The target is a DUF1330 domain-containing protein from Actinomycetes.

Target sequence: MTVRLCALLWPHDGKDTELRRYEDAVLPLLTEHGGTLVARETVTRTSPDDPLEIHVLEFRDQAGLDGYLTDPRRLALEDDRVRAIARSQVLRLRA

Starting nanobody, numbered sequentially along the chain: QVQLQESGGGLVQAGGSLRLSCAASGNTDSLDLMGWYRQAPGKEREFVAAIAYLGSSSYADSVKGRFTISRDNAKNTVYLQMNSLKPEDTAVYYCASDIGSYWGQGTQVTVSS

Predicted structure:
Amino acid sequence: MTVRLCALLWPHDGKDTELRRYEDAVLPLLTEHGGTLVARETVTRTSPDDPLEIHVLEFRDQAGLDGYLTDPRRLALEDDRVRAIARSQVLRLRA
Amino acid sequence: QVQLQESGGGLVQAGGSLRLSCAASGNTDSLDLMGWYRQAPGKEREFVAAIAYLGSSSYADSVKGRFTISRDNAKNTVYLQMNSLKPEDTAVYYCASDIGSYWGQGTQVTVSS
Repeated sequence: MTVRLCALLWPHDGKDTELRRYEDAVLPLLTEHGGTLVARETVTRTSPDDPLEIHVLEFRDQAGLDGYLTDPRRLALEDDRVRAIARSQVLRLRA
Repeated sequence: QVQLQESGGGLVQAGGSLRLSCAASGNTDSLDLMGWYRQAPGKEREFVAAIAYLGSSSYADSVKGRFTISRDNAKNTVYLQMNSLKPEDTAVYYCASDIGSYWGQGTQVTVSS
């Protein structure tokens, strides 16, 4: 069962570069888990309520998403993620 | 719109065990990743363990072999079994979901020598 997601990412104040660096490091891992980066957009933020980045991801199945989320290489960067990303929101999308 | 409630913290002697629980409520339709973080006084919050929806899990090096994360999807609850506790494990432990979008208020774990 294909899994489609939209992720919205807000950086901590002054941490735009760190957010992008973290995502640059982890997004390539998607393909090893049957995932595809369908879109990666940078928002021209006009308020703190706007996210910095929007990602659309697709995985062949839930096991792929699980594997990506718990990949040791991704989790090795978890402290960097917490320092850079103040808020995230993940929405399931209809296939 | 998810609320997380931690429980199970307390005071324990070195070498002892504790089991933390985190119950999620509200709009729980998409809790793909749940995890535990901790923060000791004067230190940054650090990753402890995470578990994905189908049970795949990962751990910080400092807790591997001593801590076990598990989840009960029917109850929307995540557990952290902490064995062989050390004074260095003393911290406020926070439950988090959706890659840190929702945080609990924390539960204190104090390990005395």

Every structure and binding outcome here is predicted from a modeled interface, not measured.

Trial 1: What happens when the binder's CDR2 loop takes the mutation A52H?

Result: Computed binding goes down sharply. A52 rests against target D66, and with histidine there, the binder has no reliable predicted placement. The ring is probably too large for a space that suits a methyl group. The starting design remains the reference, the best design so far.

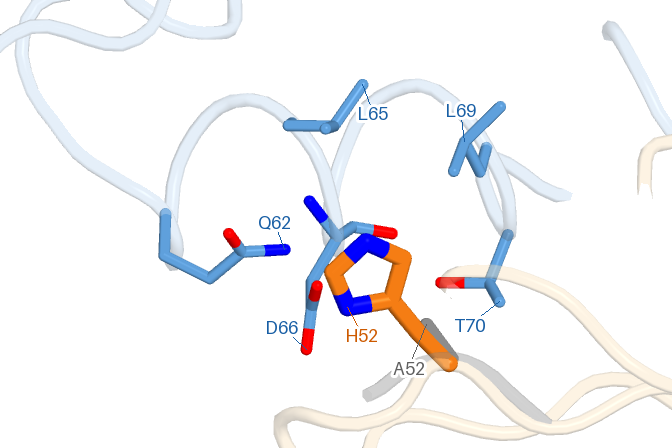
A52H laid onto the earlier pose near target D66 and L69, with the old side chain gray, the new one orange and target residues blue. Here and below, any dashes link polar atoms that lie close in one sampled model; only those that persist from model to model count as bonds in the text.

Trial 2: How do D32E in CDR1 and I99L in CDR3 fare together?

Result: The pair comes out ahead in the prediction and becomes the reference. The longer E32 keeps the hydrogen bond to target Q62, the packing against L65 and the salt bridge with R92. Binder L99 retains backbone hydrogen bonds to target R81 and S88, but its packing shifts from R81 to L69. That hydrophobic pairing may help, though neither mutation is tested alone.

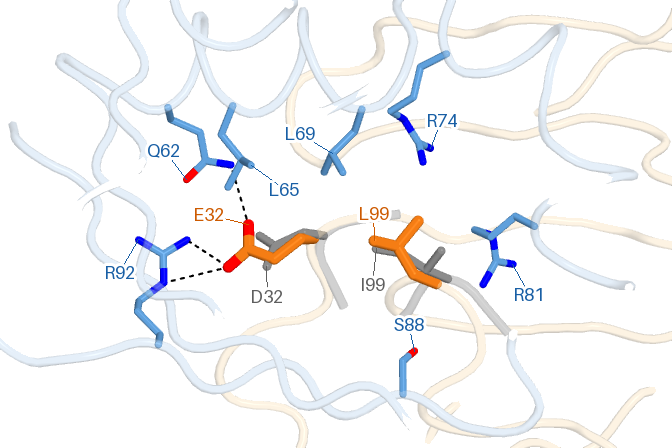
D32E and I99L with target Q62, L69, R81 and R92.

Trial 3: What about A52K with L54H, both in CDR2?

Result: This variant falls far behind in the prediction. In the reference, both residues touch target D66, and binder L54 also lies against target Q62 and A63. No dependable pose emerges for the variant. Lysine could in principle pair with the aspartate, but both large replacements at 52 accompany large losses, suggesting limited room. L54H may contribute too.

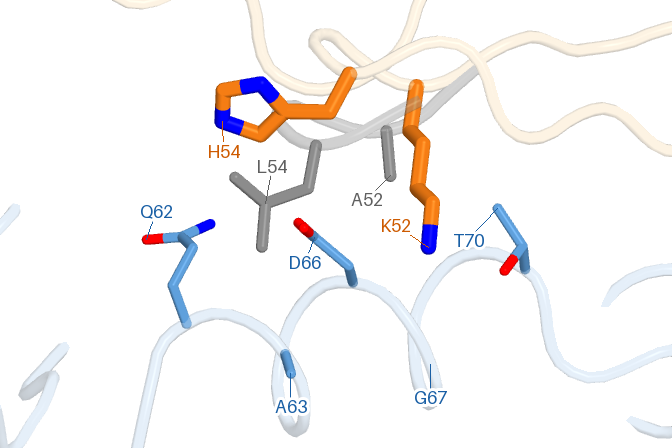
A52K and L54H near target Q62, A63 and D66.

Trial 4: What does an aromatic ring do in CDR1, through L33Y?

Result: Computed binding goes down. Tyrosine still contacts target L69, but binder L99 loses its own contact there. Hydrogen bonds from binder S56 to target T70 and binder F47 to target D79 also disappear. The ring may nudge the surrounding interface out of place.

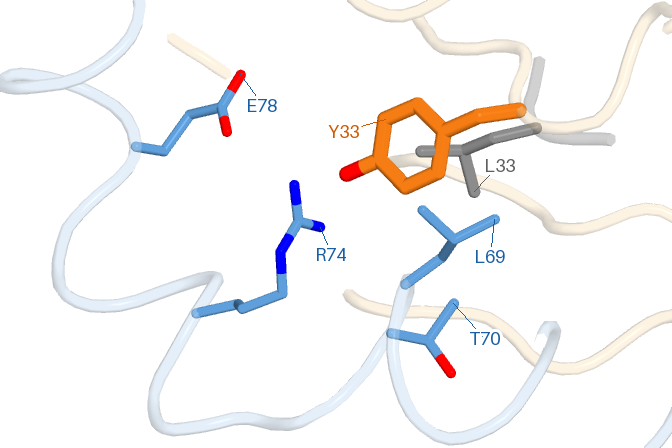
L33Y beside target L69, T70 and R74.

Trial 5: How does the binder respond to G55N in CDR2 plus S101L in CDR3?

Result: There is a large drop in computed binding. Position 55 only grazes target D66 either way. Leucine at 101 lies against target R87 and S88, but lacks the hydroxyl that bonded to the S88 backbone. Binder F47 and L99 also lose their links to target D79 and L69, respectively. The missing hydroxyl is one plausible cause, and the loss of glycine's flexibility is another.

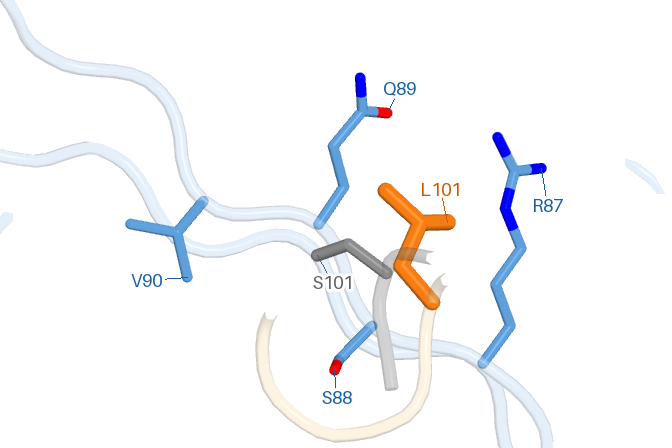
S101L alongside target R87, S88 and Q89.

Trial 6: What comes of two asparagines, S30N in CDR1 and G100N in CDR3?

Result: The prediction is about level, so the reference stays. Both positions go from marginal contact to hydrogen bonding with the backbone of target V90, which binder L99 now touches too. However, backbone hydrogen bonds to target D79 and R81 vanish, and binder D98 approaches the similarly negative target E78. The gains and losses may cancel.

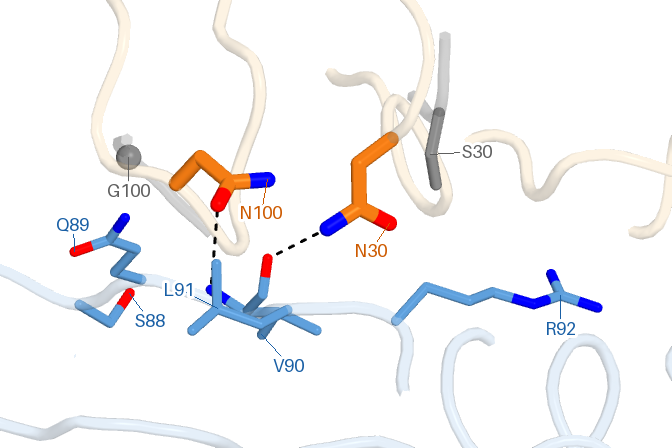
S30N and G100N near target V90 and R92, with the old binder laid onto the new pose.

Trial 7: What if E32D restores the original aspartate while Y53S changes CDR2?

Result: The combination comes out behind in the prediction. Position 32 keeps the same partners. Serine at 53 trades tyrosine's packing against target Q62 for hydrogen bonds to Q62 and D66. New hydrogen bonds need not pay, since polar groups give up water to form them, but the shorter acid could also be responsible.

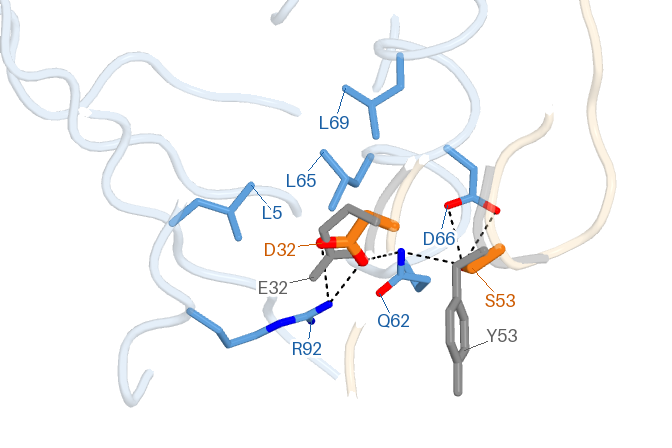
E32D and Y53S with target Q62, D66 and R92.

Trial 8: What is the effect of S56G in CDR2?

Result: Computed binding falls. Glycine removes the hydroxyl that hydrogen bonds to target T70, and binder L99 also loses touch with target L69. This single mutation suggests that the side chain at 56 helps seat the loop against the target helix.

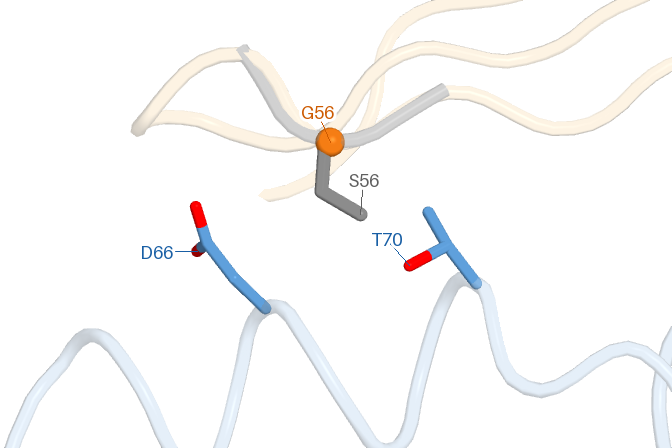
S56G next to target D66 and T70.

Trial 9: Where do S30G and S101R leave the design?

Result: They leave it behind the reference in the prediction. Binder S30 has little contact to lose. Arginine at 101 touches target S88 and Q89, but gives up serine's hydrogen bond and brings positive charge near target R87. That repulsion may hurt, as may the loss of binder F47's bond to target D79, although S30G cannot be ruled out.

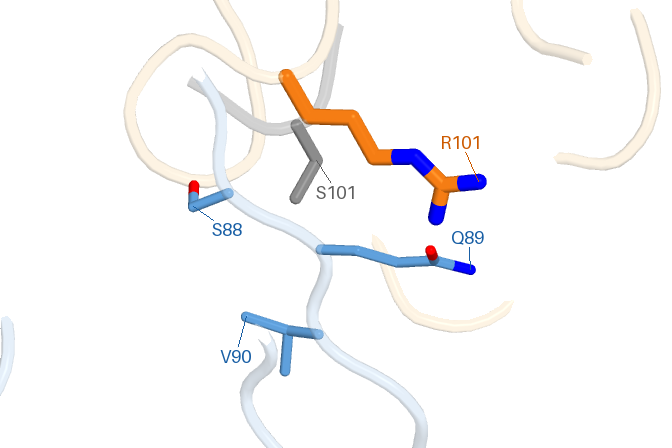
S101R beside target S88, Q89 and V90.

Trial 10: How does CDR3 respond to the larger side chains of L99Y and G100L?

Result: Computed binding goes down. Y99 keeps leucine's contacts and adds target V90, while L100 settles against target E78 and R81, where glycine made little contact. These added contacts do not explain the decline.

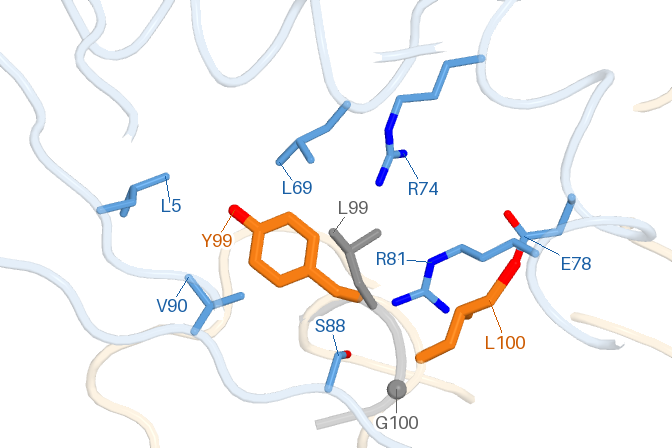
L99Y and G100L among target L69, E78, R81 and V90.

Trial 11: What does S58G do in CDR2?

Result: Computed binding goes up sharply, and S58G joins the reference. Serine only brushes target T70 and L75, and glycine only brushes L75, so the contacts offer little explanation. Removing the side chain might let the binder sit closer or relax its backbone.

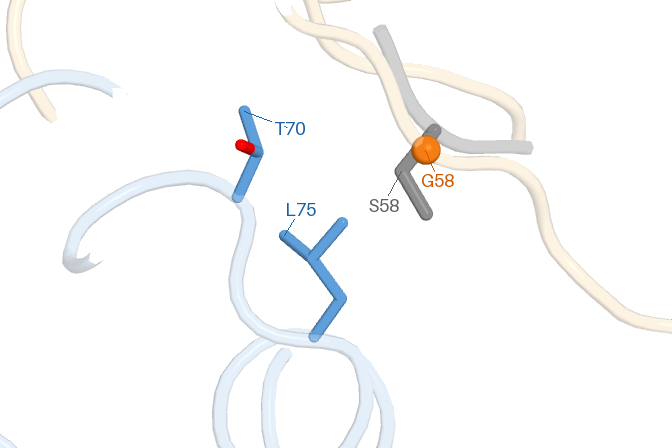
S58G near target T70 and L75.

Trial 12: What happens when S30G is paired with L54V?

Result: The variant comes out far behind in the prediction. In the current reference, S30 hydrogen bonds to target R92, and glycine loses that bond. The shorter V54 keeps its hold on target D66 but no longer reaches Q62 or A63. Binder Y53 also loses its contacts with target Q62 and D66, so the cost may be shared between the two loops.

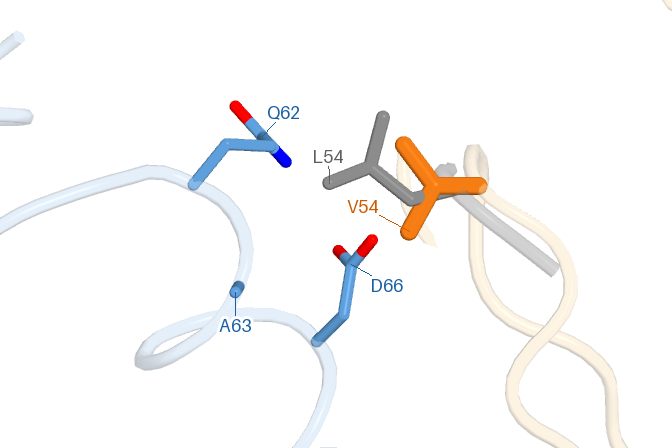
L54V with target Q62, A63 and D66.

Trial 13: How do D98M and G100N fare in CDR3?

Result: They come out ahead in the prediction, and both are carried forward. Whereas D98 hardly engages the target, methionine lies against target E78 and makes a backbone hydrogen bond to R81. Binder L99 loses its own bond to that arginine but gains contact with target V90, and binder S101 gains target R87. N100 stays peripheral. A neutral side chain plausibly suits the acidic target E78 better than aspartate does, but D98M is not tested alone.

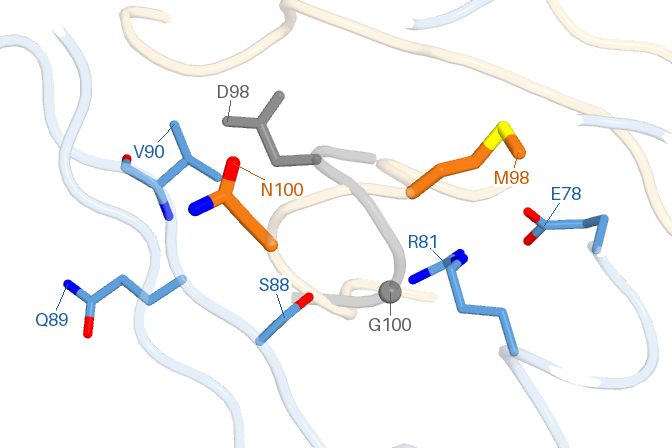
D98M and G100N near target E78, R81 and V90.

Trial 14: What follows from E32Y together with Y53A?

Result: Computed binding is essentially unchanged, and the reference stands. Tyrosine at 32 gives up the hydrogen bond to target Q62 and the salt bridge with R92, but removes a negative charge near D66 and meets the target's hydrophobic L5, L65 and V90. Alanine at 53 preserves the backbone hydrogen bond to target D66. Packing may be compensating for the lost polar contacts.

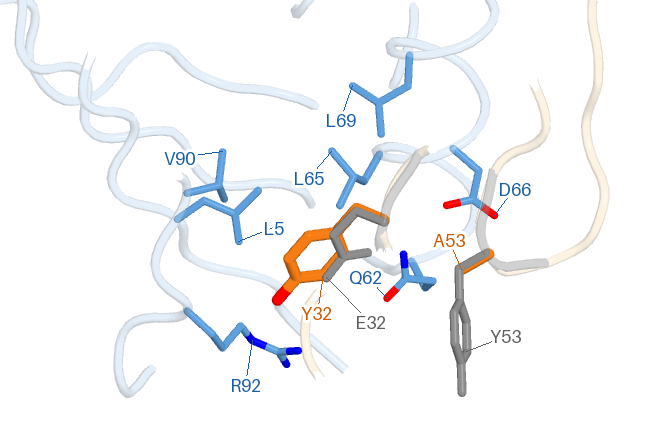
E32Y and Y53A with target L5, L65, D66 and V90.

Trial 15: What about a small polar residue in CDR1, with L33S?

Result: The prediction hardly moves, so leucine stays. Serine still touches target L69, while binder E32 loses both its hydrogen bond to target Q62 and its unfavorable proximity to D66. Position 33 seems to tolerate shrinking better than growing to tyrosine.

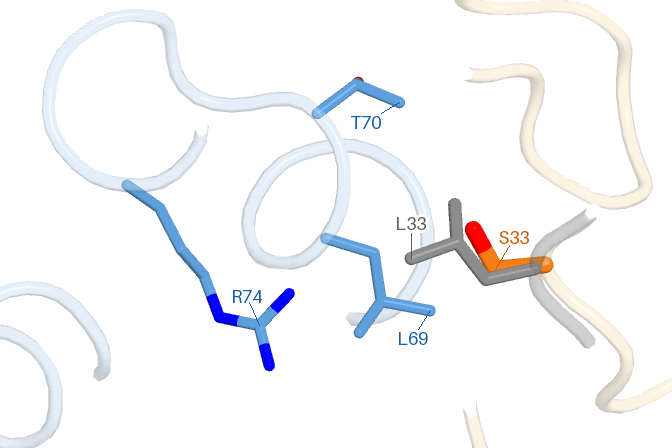
L33S beside target L69, T70 and R74.

Trial 16: How do S30T and S56I compare with the reference?

Result: They roughly tie it in the prediction and are not kept. Position 30 remains at the fringe, near target V90. Isoleucine at 56 replaces hydrogen bonds to target D66 and T70 with packing against the same residues. Apparently either kind of contact can serve here, whereas glycine offered neither.

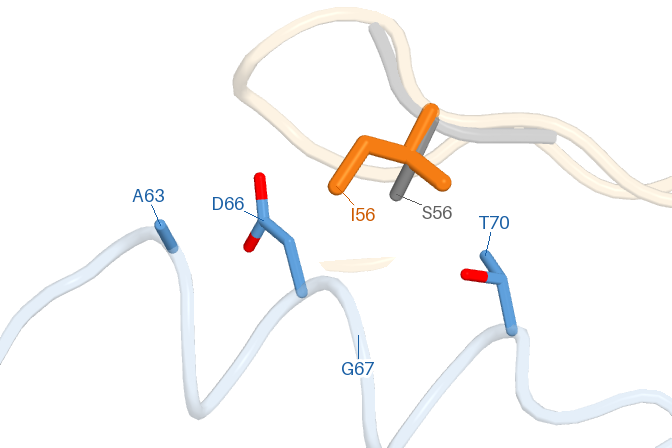
S56I near target D66, G67 and T70.

Trial 17: What happens with L33I and G58L?

Result: Computed binding goes down steeply. I33 maintains contact with target L69. L58 reaches target T70, P72 and L75, but the binder's framework residues Y37 and F47 lose their packing against target V82 and E78, respectively. Bulk at 58 may prop the surfaces apart, which fits the earlier gain from glycine, though L33I could share the blame.

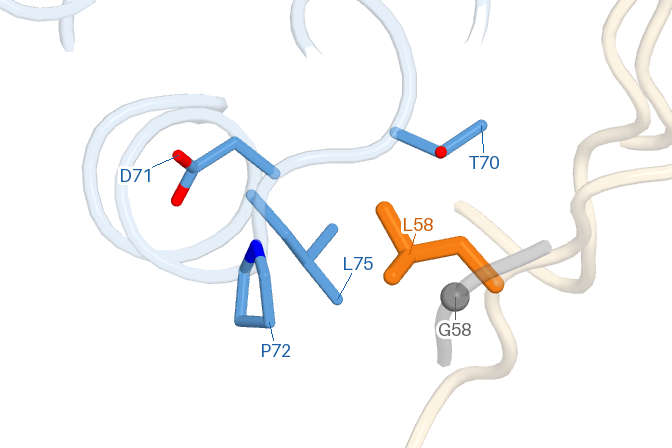
G58L alongside target T70, P72 and L75.

Trial 18: What do two arginines, S57R in CDR2 and L99R in CDR3, bring?

Result: The design lands far behind in the prediction. Position 57 scarcely meets target T70 in either form. R99 still touches target L69, but loses the packing against V90 and the backbone hydrogen bonds to S88 and Q89. Binder E32 also loses its bond to target Q62. A long, charged side chain in this hydrophobic spot may pull CDR3 off the target strand, although S57R is not separately tested.

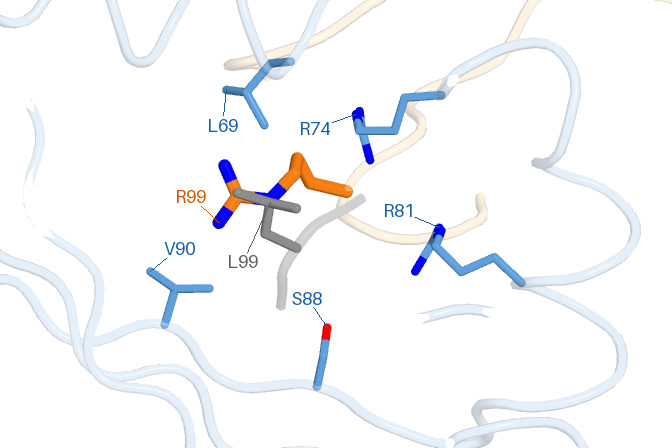
L99R among target L69, R81, S88 and V90.

Trial 19: What does reversing a charge with E32R do?

Result: Computed binding holds about steady, and the reference is retained. Arginine keeps a hydrogen bond to target Q62, but the salt bridge with target R92 becomes a meeting of like charges. Binder D29 forms its own salt bridge with that residue, which may make up the difference.

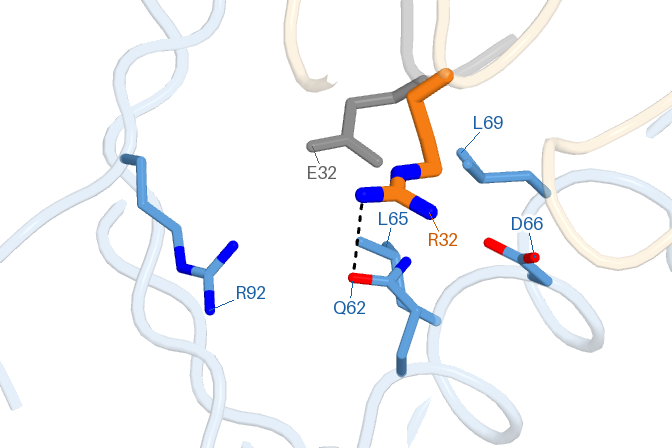
E32R with target Q62, D66 and R92.

The best design is the one from trial 13, carrying D32E, S58G, D98M, I99L and G100N. It comes out far ahead of the start in the prediction, with a confidently modeled interface.

Final sequence: QVQLQESGGGLVQAGGSLRLSCAASGNTDSLELMGWYRQAPGKEREFVAAIAYLGSSGYADSVKGRFTISRDNAKNTVYLQMNSLKPEDTAVYYCASMLNSYWGQGTQVTVSS

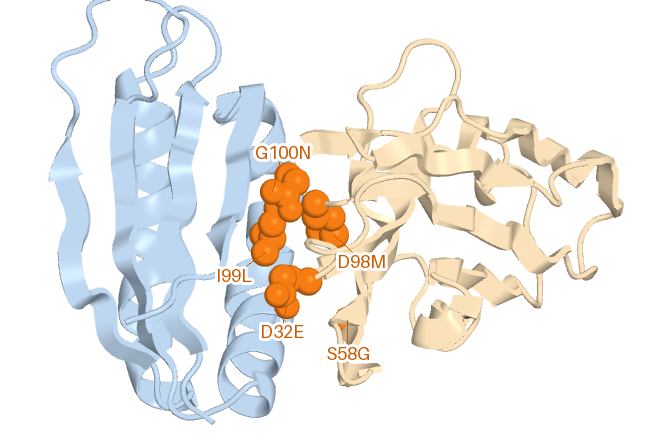
The whole final complex, with the target pale blue, the binder pale orange and side chains that differ from the start as orange spheres.

So what does this target want from a binder? In CDR2, the predictions favor a close fit to the target's helical surface: a small alanine at 52, leucine at 54 against target Q62, A63 and D66, and a side chain at 56 that either bonds to or rests against target T70. Glycine at 58 gives the clearest gain from a single mutation.

In CDR3, they favor uncharged residues: methionine at 98 beside target E78, leucine at 99 spanning target L69 and V90 while making backbone bonds to the strand, and serine at 101 bonding to target S88. These preferences come from paired mutations, as does the one at 54, so they are less certain. Binder Y37, E44 and F47, never varied, supply framework contacts to the target's L75 to R83 stretch.

CDR1 is more forgiving, with acidic, basic or aromatic residues fitting at 32 and leucine or serine at 33. The predictions argue against bulk at 52 or 58, tyrosine at 33 and glycine at 56, and more tentatively against arginine at 99 or replacing the serine at 101.